The target was the quinol monooxygenase YgiN from Bacteroidota: MPINLTVVFKSKPEHIEDVRAMLLNLVEKSREEKACLQYDLHHGTKNPEIFIFHEIWESQEGLDLHDQQPYIKKLVAEIPALIQEPAAIYHTELLNL

The starting binder was a 121-residue nanobody: EVQLVESGGGLVQPGGSLRLSCAASGFELGFFYMYWVRQAPGKGLEWVSEIGSLYGSTKYPDSVKGRFTISRDNAKNTLYLQMNSLRPEDTAVYYCAKGGVYSGDDGIDYRGQGTLVTVSS

Predicted structure:
Amino acid sequence: MPINLTVVFKSKPEHIEDVRAMLLNLVEKSREEKACLQYDLHHGTKNPEIFIFHEIWESQEGLDLHDQQPYIKKLVAEIPALIQEPAAIYHTELLNL
Amino acid sequence: EVQLVESGGGLVQPGGSLRLSCAASGFELGFFYMYWVRQAPGKGLEWVSEIGSLYGSTKYPDSVKGRFTISRDNAKNTLYLQMNSLRPEDTAVYYCAKGGVYSGDDGIDYRGQGTLVTVSS
Repeated sequence: MPINLTVVFKSKPEHIEDVRAMLLNLVEKSREEKACLQYDLHHGTKNPEIFIFHEIWESQEGLDLHDQQPYIKKLVAEIPALIQEPAAIYHTELLNL
Repeated sequence: EVQLVESGGGLVQPGGSLRLSCAASGFELGFFYMYWVRQAPGKGLEWVSEIGSLYGSTKYPDSVKGRFTISRDNAKNTLYLQMNSLRPEDTAVYYCAKGGVYSGDDGIDYRGQGTLVTVSS
């Protein structure tokens, strides 16, 4: 069963470029994972502190393996100093095709 | 200052259930890996659950898998452990722990005072 996620990071104003670079690296690495069906990063145009992922994972097992990747563990260790609050994660479903 | 306050322990019969709570202050627990660990009388610390910070993935040792469920509520800054099908060997002081406990070091970076769970007839 595919897993659809929207993930929102809210950068500290002084760290926007650091967060941008870090999250772009995440896109590159996450898209190499076999279970990753979509991993798109959007940057807020009127709210430059906002970064939004739209992710689709093939299964819960695939998402669990992603969560254990070394680059995810590194992100988790480093990002608290750069963002205003914990990432918001929404499990969703697409209402239109 | 970092504080973790566990509650919800008590005396329960084998097969019973308890839900433990851990109120965190001084940090936002949603940023970090969080853990429940326990210490039975005369024993060392044993990890019993882990929840990941980003996607909330959970891990359990075989001794509690299927019986214990870790969860959190970031809005309340609170960690939970739902314990079902309790056994006498689950008797221990239960602690919630932040970060460094799971990294395999011999110490706990931050933990609360613990809450005693006694499983006995």

The site combined target helices, including Asp67 and Val76, with strand residues such as Leu5, Phe9, Tyr39 and Glu55, and a loop from Ile83 to Ala87. The nanobody's CDR2 loop met the strands and helices, while CDR1 lay against the target loop. Residues are numbered sequentially along each chain, without an antibody numbering scheme. All structures and binding outcomes were computed rather than measured. Each variant was built on and compared with the best design so far, called the template.

The first variant carried G30F+F31D in CDR1. Binder Gly30 had only grazed target Pro86, whereas Phe31 had rested against target Pro80, Ile83, Glu85 and Pro86. The pair was predicted to disfavor binding, and the binder could not be placed reliably. Putting a carboxylate on a largely nonpolar patch, near a glutamate, was a plausible cause, although the added bulk at position 30 could also have contributed.

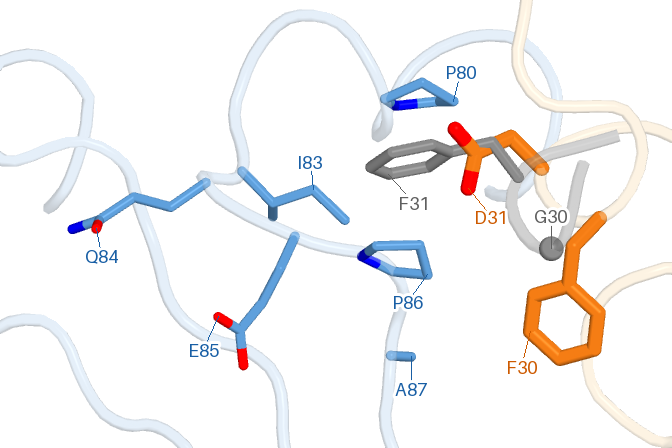
G30F+F31D beside target Pro80, Ile83, Glu85 and Pro86, with old side chains in gray, new ones in orange and target residues in blue. Here and below, any dashes link polar atoms that lie close in one sampled model; a bond that most other predictions lack is treated as absent in the text.

Y55M changed CDR2. Binder Tyr55 had contacted target Leu5, Glu55, Leu63, His66 and Asp67, with hydrogen bonds to Tyr39, Glu55 and His66. In the prediction, the variant underperformed the template and had no dependable binding geometry. Methionine is hydrophobic but has neither a flat ring nor a hydroxyl, so it probably could not satisfy this mixed polar and nonpolar pocket.

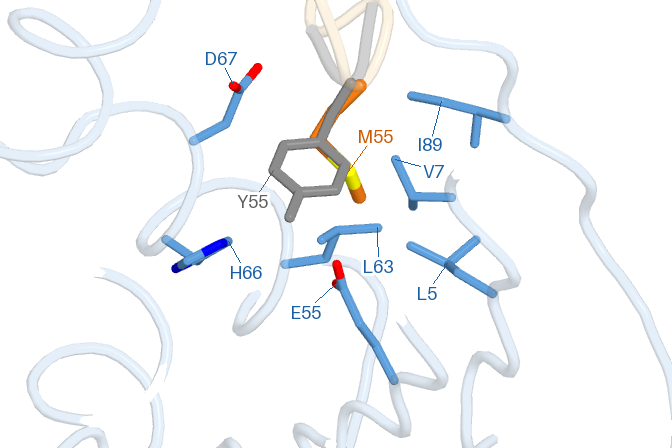
Y55M, laid onto the earlier design's pose, near target Leu5, Glu55, Leu63 and His66.

Y55R replaced the same tyrosine, the hydrogen-bond partner of target Tyr39, Glu55 and His66. Carrying arginine, the nanobody was expected to be a weaker binder than the template, and its placement was uncertain. Arginine can pair with glutamate, but a nearby opposite charge may not repay the cost of removing water from a charged group among leucines.

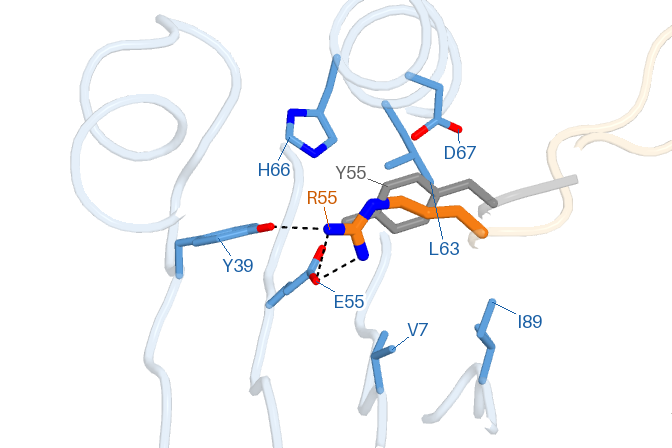
Y55R with target Tyr39, Glu55, His66 and Asp67.

G30I added a branched side chain where binder Gly30 had brushed target Pro86. With it in place, the modelled binder matched the template, and the change was not kept. Ile30 contacted target Ala87, while binder Phe31 exchanged target Glu85 and Pro86 for Val76, Ile79 and Ala87. The gains and losses apparently cancelled.

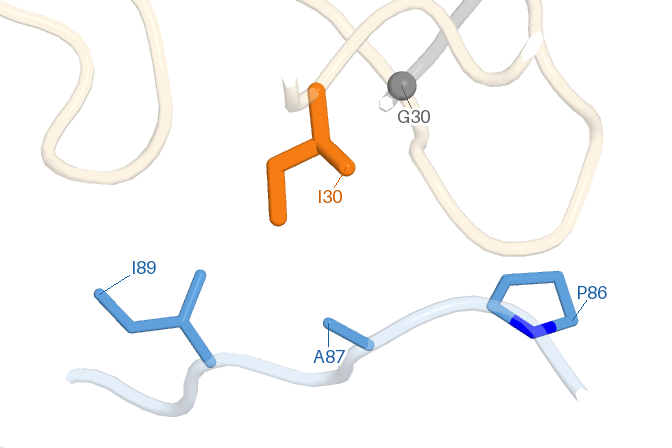
G30I beside target Pro86, Ala87 and Ile89.

K59Q altered a CDR2 lysine that had made only marginal contact with target Gln68. The variant's affinity was estimated to be higher, and it became the template. Gln59 settled against Gln68. Elsewhere, binder Glu50 formed a salt bridge with target Lys73, and binder Tyr33 contacted Lys73 and hydrogen-bonded to the backbone of target Asp67, although binder Glu28 lost target Pro86. Removing a positive charge may have let this face of the nanobody approach Lys73 more comfortably.

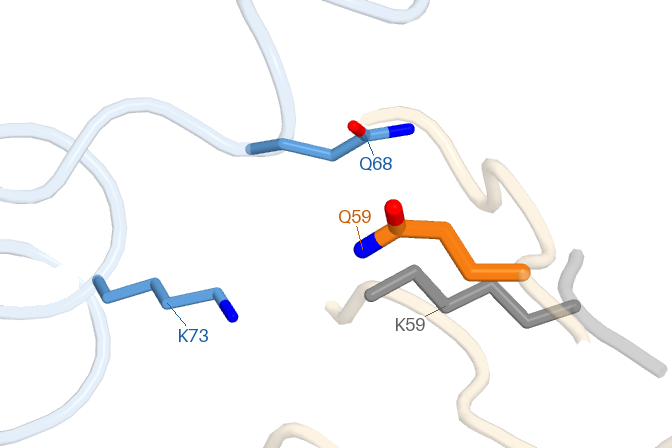
K59Q with target Gln68 and Lys73.

Y55N put an amide where binder Tyr55 had reached target Leu5 and Leu63 and bonded to Tyr39, Glu55 and His66. The interface was predicted to bind far worse, and no trustworthy arrangement emerged. Asparagine can form hydrogen bonds, but it was probably too short to reach these partners or fill the space between them.

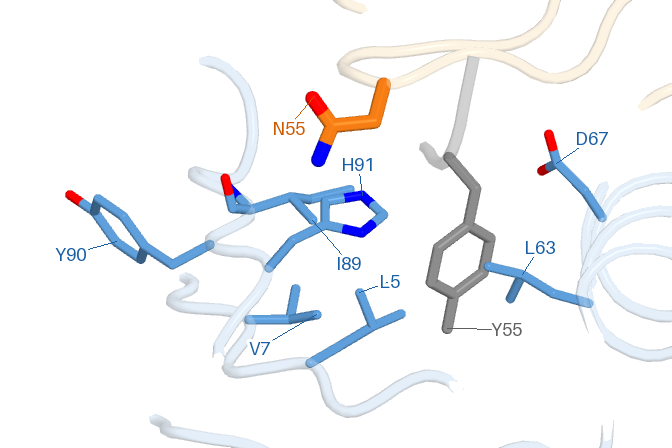
Y55N, laid onto the earlier design's pose, near target Leu5, Leu63, Asp67 and Ile89.

F31Y added a hydroxyl to the binder ring lying against target Pro80, Ile83, Glu85 and Pro86. Its computed influence on binding was neutral, so phenylalanine stayed. Tyr31 preserved those contacts and added a hydrogen bond to the Glu85 backbone. Such a bond can bring little net benefit, because both partners must give up bonds to water.

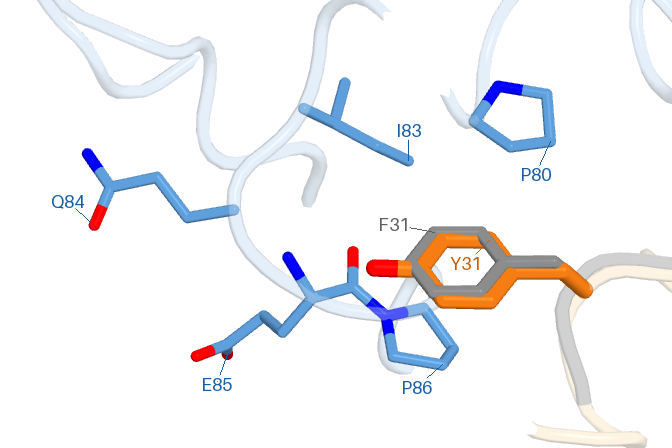
F31Y against target Pro80, Ile83, Glu85 and Pro86.

G100Y enlarged a CDR3 glycine that had just reached target Ala77. When modelled, the variant performed like the template and was set aside. Tyr100 found no consistent partner, suggesting that its ring lay outside the useful interface.

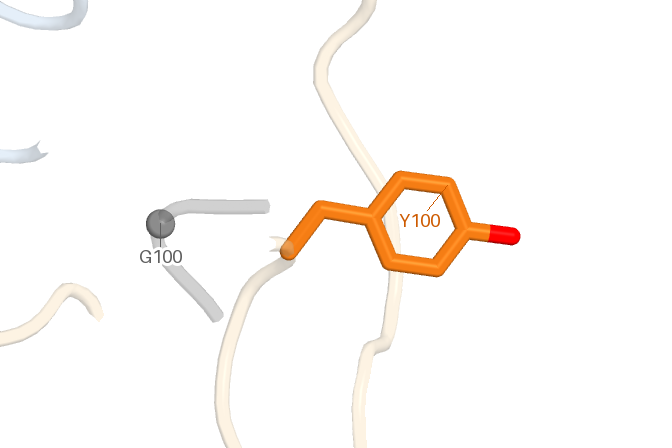
G100Y, with the old binder laid onto the new pose and no target residue close enough to draw.

Y33R replaced a CDR1 tyrosine that had hydrogen-bonded to target Asp67 and leaned on Lys73 and Val76. Carrying it, the nanobody was expected to bind no differently, and the template stood. Arg33 only skimmed Asp67 and Lys73. Binder Ser53 also lost its contact with Val76, and binder Gly56 its backbone hydrogen bond to Asp67. The contacts did not explain why these losses were tolerated.

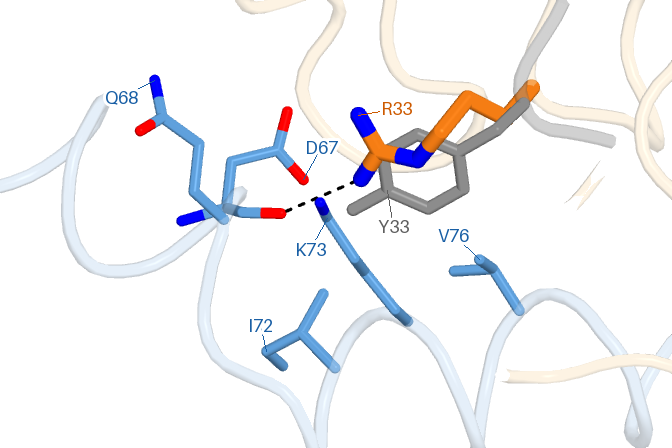
Y33R near target Asp67, Lys73 and Val76.

Q59H exchanged the binder glutamine resting on target Gln68. With histidine in place, predicted binding matched the template's, so Gln59 remained. His59 kept the contact, and both it and binder Glu50 hydrogen-bonded to Gln68. Glutamine and a mostly uncharged histidine serving equally well was consistent with the earlier gain coming from removal of the lysine's charge.

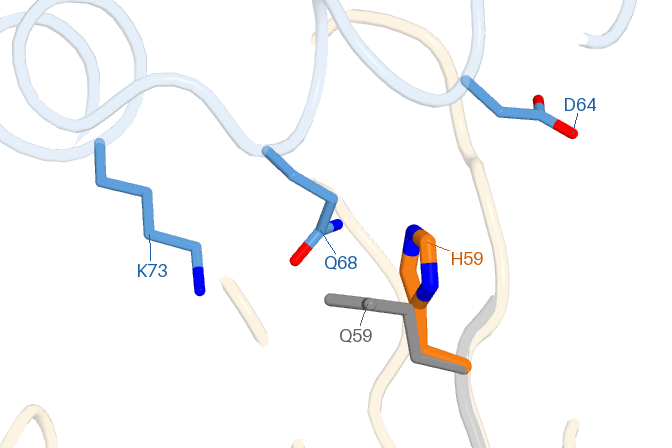
Q59H with target Asp64, Gln68 and Lys73.

S53P changed a CDR2 serine that had touched target Val76. Estimated affinity rose above the template's, and the change was carried forward with K59Q. Pro53 kept the Val76 contact, binder Leu54 joined it there, and binder Glu28 regained target Pro86. Binder Tyr33 lost its contacts with target Lys73 and Val76 and its bond to the Asp67 backbone. Proline offers a nonpolar surface suited to valine, and its restricted backbone may have steadied the loop presenting Leu54 and Tyr55.

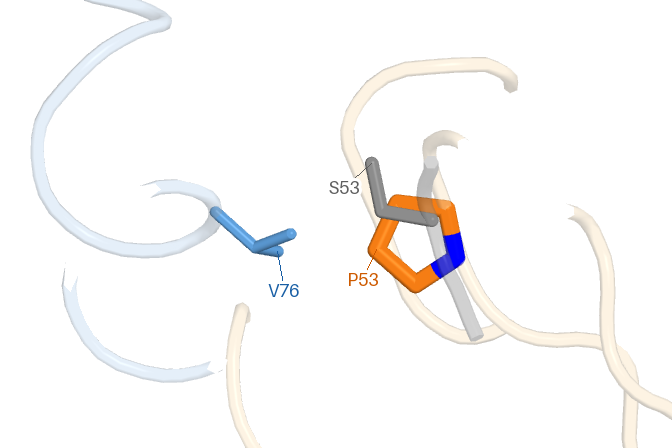
S53P beside target Val76.

G30L+Y55F altered binder Gly30, at the edge of target Pro86, and removed the hydroxyl from binder Tyr55, which had bonded to target Tyr39, Glu55 and His66. The computed interface bound far worse, with no reliable placement of the binder. Since isoleucine had been tolerated at position 30, the missing hydroxyl was the likelier cause, but neither change was tested alone.

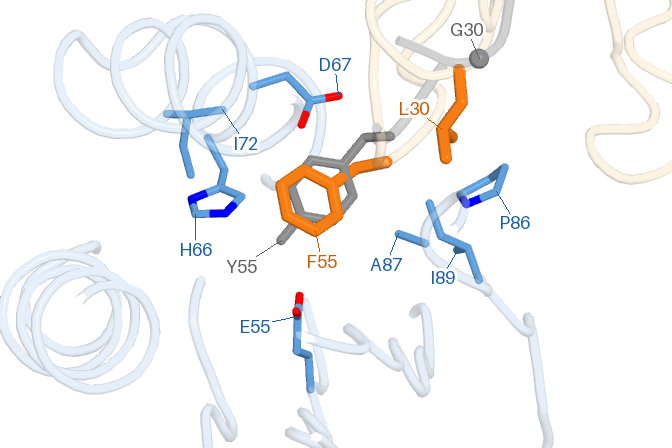
G30L+Y55F with target Glu55, His66, Asp67, Pro86 and Ala87.

G52S+Y102G changed two loops. Gly52 in CDR2 had lacked a stable partner, while Tyr102 in CDR3 had lain against target Ala77. Together the changes were predicted to favor binding, and both entered the template. Ser52 hydrogen-bonded to target Asp67, and binder Ser57 gained a bond to target Asp64. Gly102 scarcely reached Ala77, and binder Leu54 lost target Ile89. Small hydroxyl side chains suit these helix aspartates, which may explain the gain, but removing the tyrosine could also have helped.

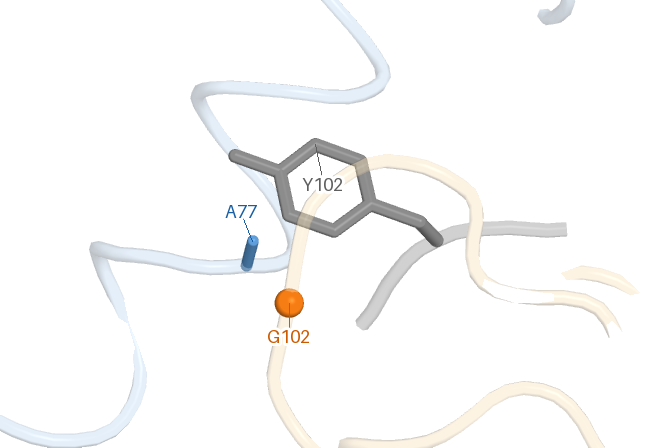
Y102G near target Ala77, with the old binder laid onto the new pose.

F31I put a branched aliphatic residue where binder Phe31 had covered target Pro80, Ile83, Glu85 and Pro86. The modelled variant underperformed the template. Ile31 reached only the prolines, while binder Leu54 lost target Phe9 and binder Tyr55 lost its bond to target Tyr39. A poorer fit in CDR1 seemed to disturb the seating of CDR2.

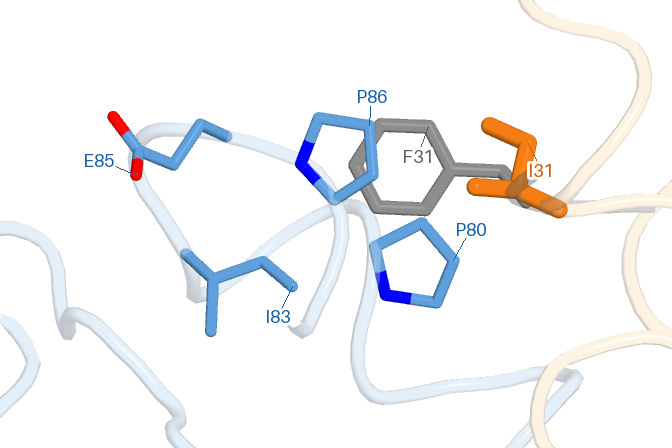
F31I against target Pro80, Ile83, Glu85 and Pro86.

F31L placed leucine on the same target patch, where the phenylalanine had spanned Pro80 to Pro86. Carrying it, the nanobody was predicted to be a weaker binder. Leu31 retained Pro80, Ile83 and Pro86 but not Glu85. Binder Leu54 regained target Ile89, yet the hydrogen bonds from binder Tyr55 to target Tyr39 and from binder Ser57 to target Asp64 disappeared. With tyrosine tolerated and both aliphatic residues disfavored, the patch appeared to need a broad ring as well as hydrophobicity.

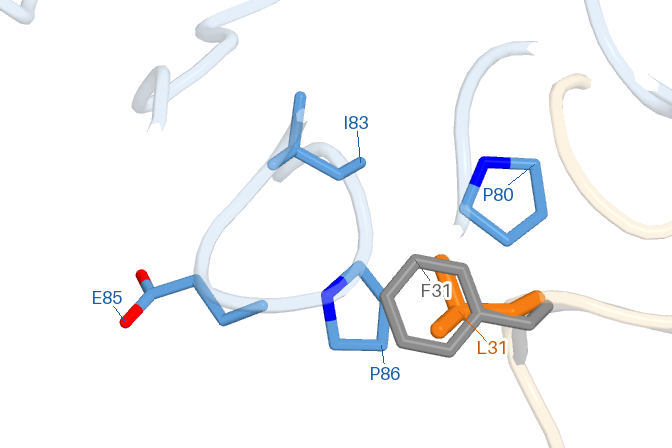
F31L against target Pro80, Ile83, Glu85 and Pro86.

V101I lengthened a CDR3 valine that had lightly touched target Ala77. With isoleucine in place, the binder matched the template in the prediction, and valine was retained. Ile101 made no lasting contact, so the extra carbon probably had nothing to bury against.

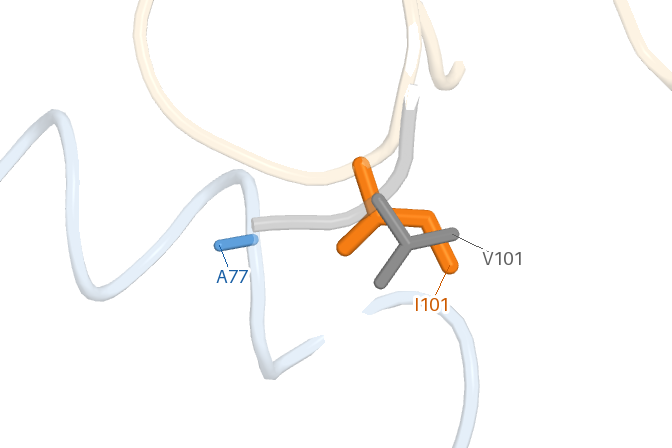
V101I near target Ala77.

G56N gave a side chain to a CDR2 glycine on the fringe of target Asp67. Affinity was estimated to be close to the template's, and the change was not adopted. Asn56 merely brushed target Ile89, suggesting room for an amide but no useful partner.

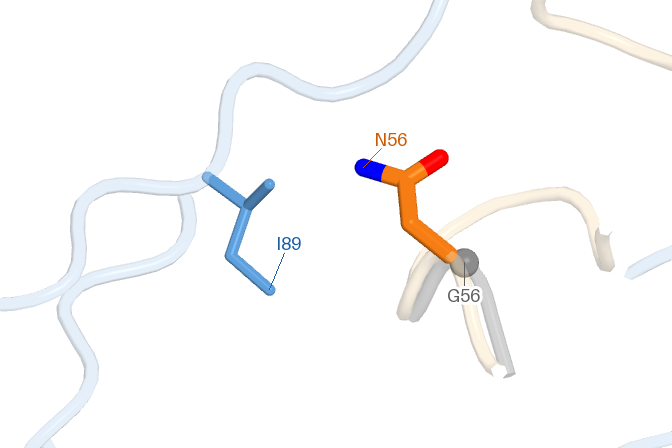
G56N near target Ile89.

Y55S shortened binder Tyr55, which now contacted target Ile89 as well as its original pocket partners. The interface was computed to bind far worse. Ser55 touched target Leu63 and hydrogen-bonded to Asp67 and, through its backbone, to His91, but the bonds to Tyr39, Glu55 and His66 were gone. Binder Ser57 no longer rested against Asp67, and new contacts from binder Phe32 and Tyr33 did not compensate. A hydroxyl apparently needed the ring to carry it deep enough and fill the pocket.

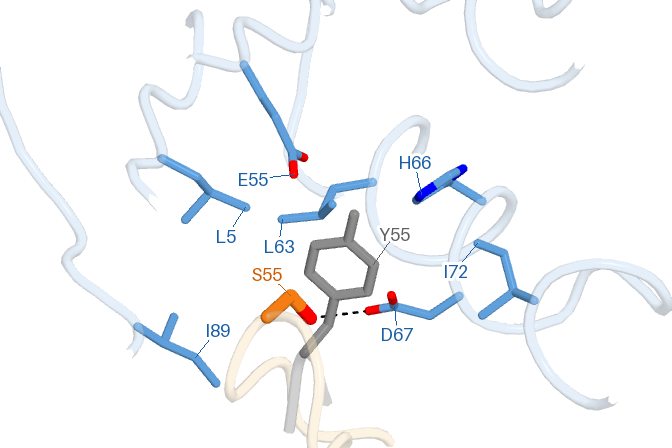
Y55S with target Leu5, Glu55, Leu63, His66 and Asp67.

F31A+S52W trimmed the binder ring covering target Pro80, Ile83, Glu85 and Pro86, and enlarged the binder serine bonded to target Asp67. The pair was predicted to disfavor binding strongly. Ala31 had no persistent contact, Trp52 lay against target Asp67 and Gln68 without the hydrogen bond, and binder Leu54 lost target Phe9. The result agreed with the need for a ring at position 31, though tryptophan's share of the loss could not be separated.

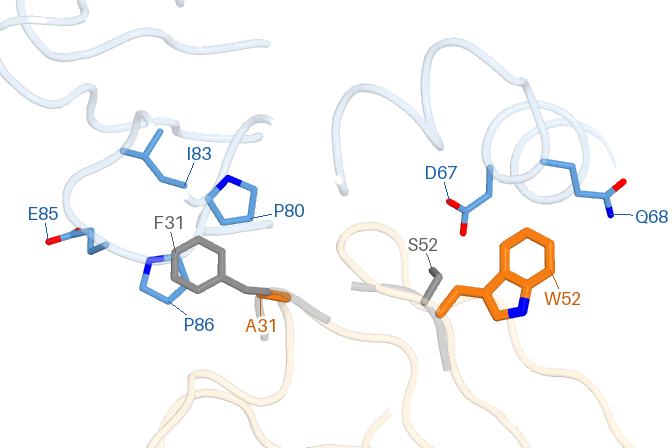
F31A+S52W with target Asp67, Gln68, Pro80, Ile83 and Pro86.

The best design overall carried G52S+S53P+K59Q+Y102G: EVQLVESGGGLVQPGGSLRLSCAASGFELGFFYMYWVRQAPGKGLEWVSEISPLYGSTQYPDSVKGRFTISRDNAKNTLYLQMNSLRPEDTAVYYCAKGGVGSGDDGIDYRGQGTLVTVSS

It was predicted to bind far better than the starting nanobody, with moderate confidence in the modelled interface.

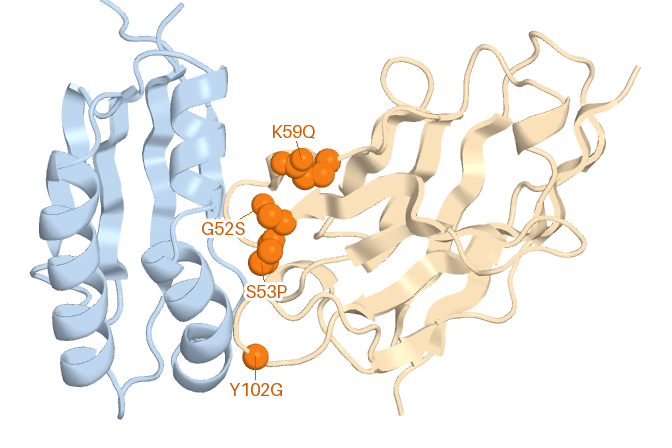
The whole final complex, with the target in pale blue, the binder in pale orange and side chains that differ from the start as orange spheres.

Taken together, the predictions favored a binder anchored by aromatic residues at positions 55 and 31. Position 55 called for tyrosine, with its ring against target Leu5 and Leu63 and its hydroxyl within reach of Tyr39, Glu55 and His66. Position 31 called for phenylalanine or tyrosine across target Pro80, Ile83 and Pro86. Around these anchors, the favored binder set nonpolar Pro53 and Leu54 against target Val76, with Leu54 also reaching Phe9. It offered Ser52 and Ser57 to the helix aspartates, although Ser52 was only ever introduced together with Gly102, and it did better with glutamine or histidine than with lysine at position 59, beside target Gln68.

The predictions argued against replacing binder Tyr55, even with another polar or hydrophobic residue, and against giving up the ring at position 31. Larger side chains alone at binder positions 30, 56, 100 and 101 brought no predicted benefit, and an extra hydrogen bond did not by itself ensure one.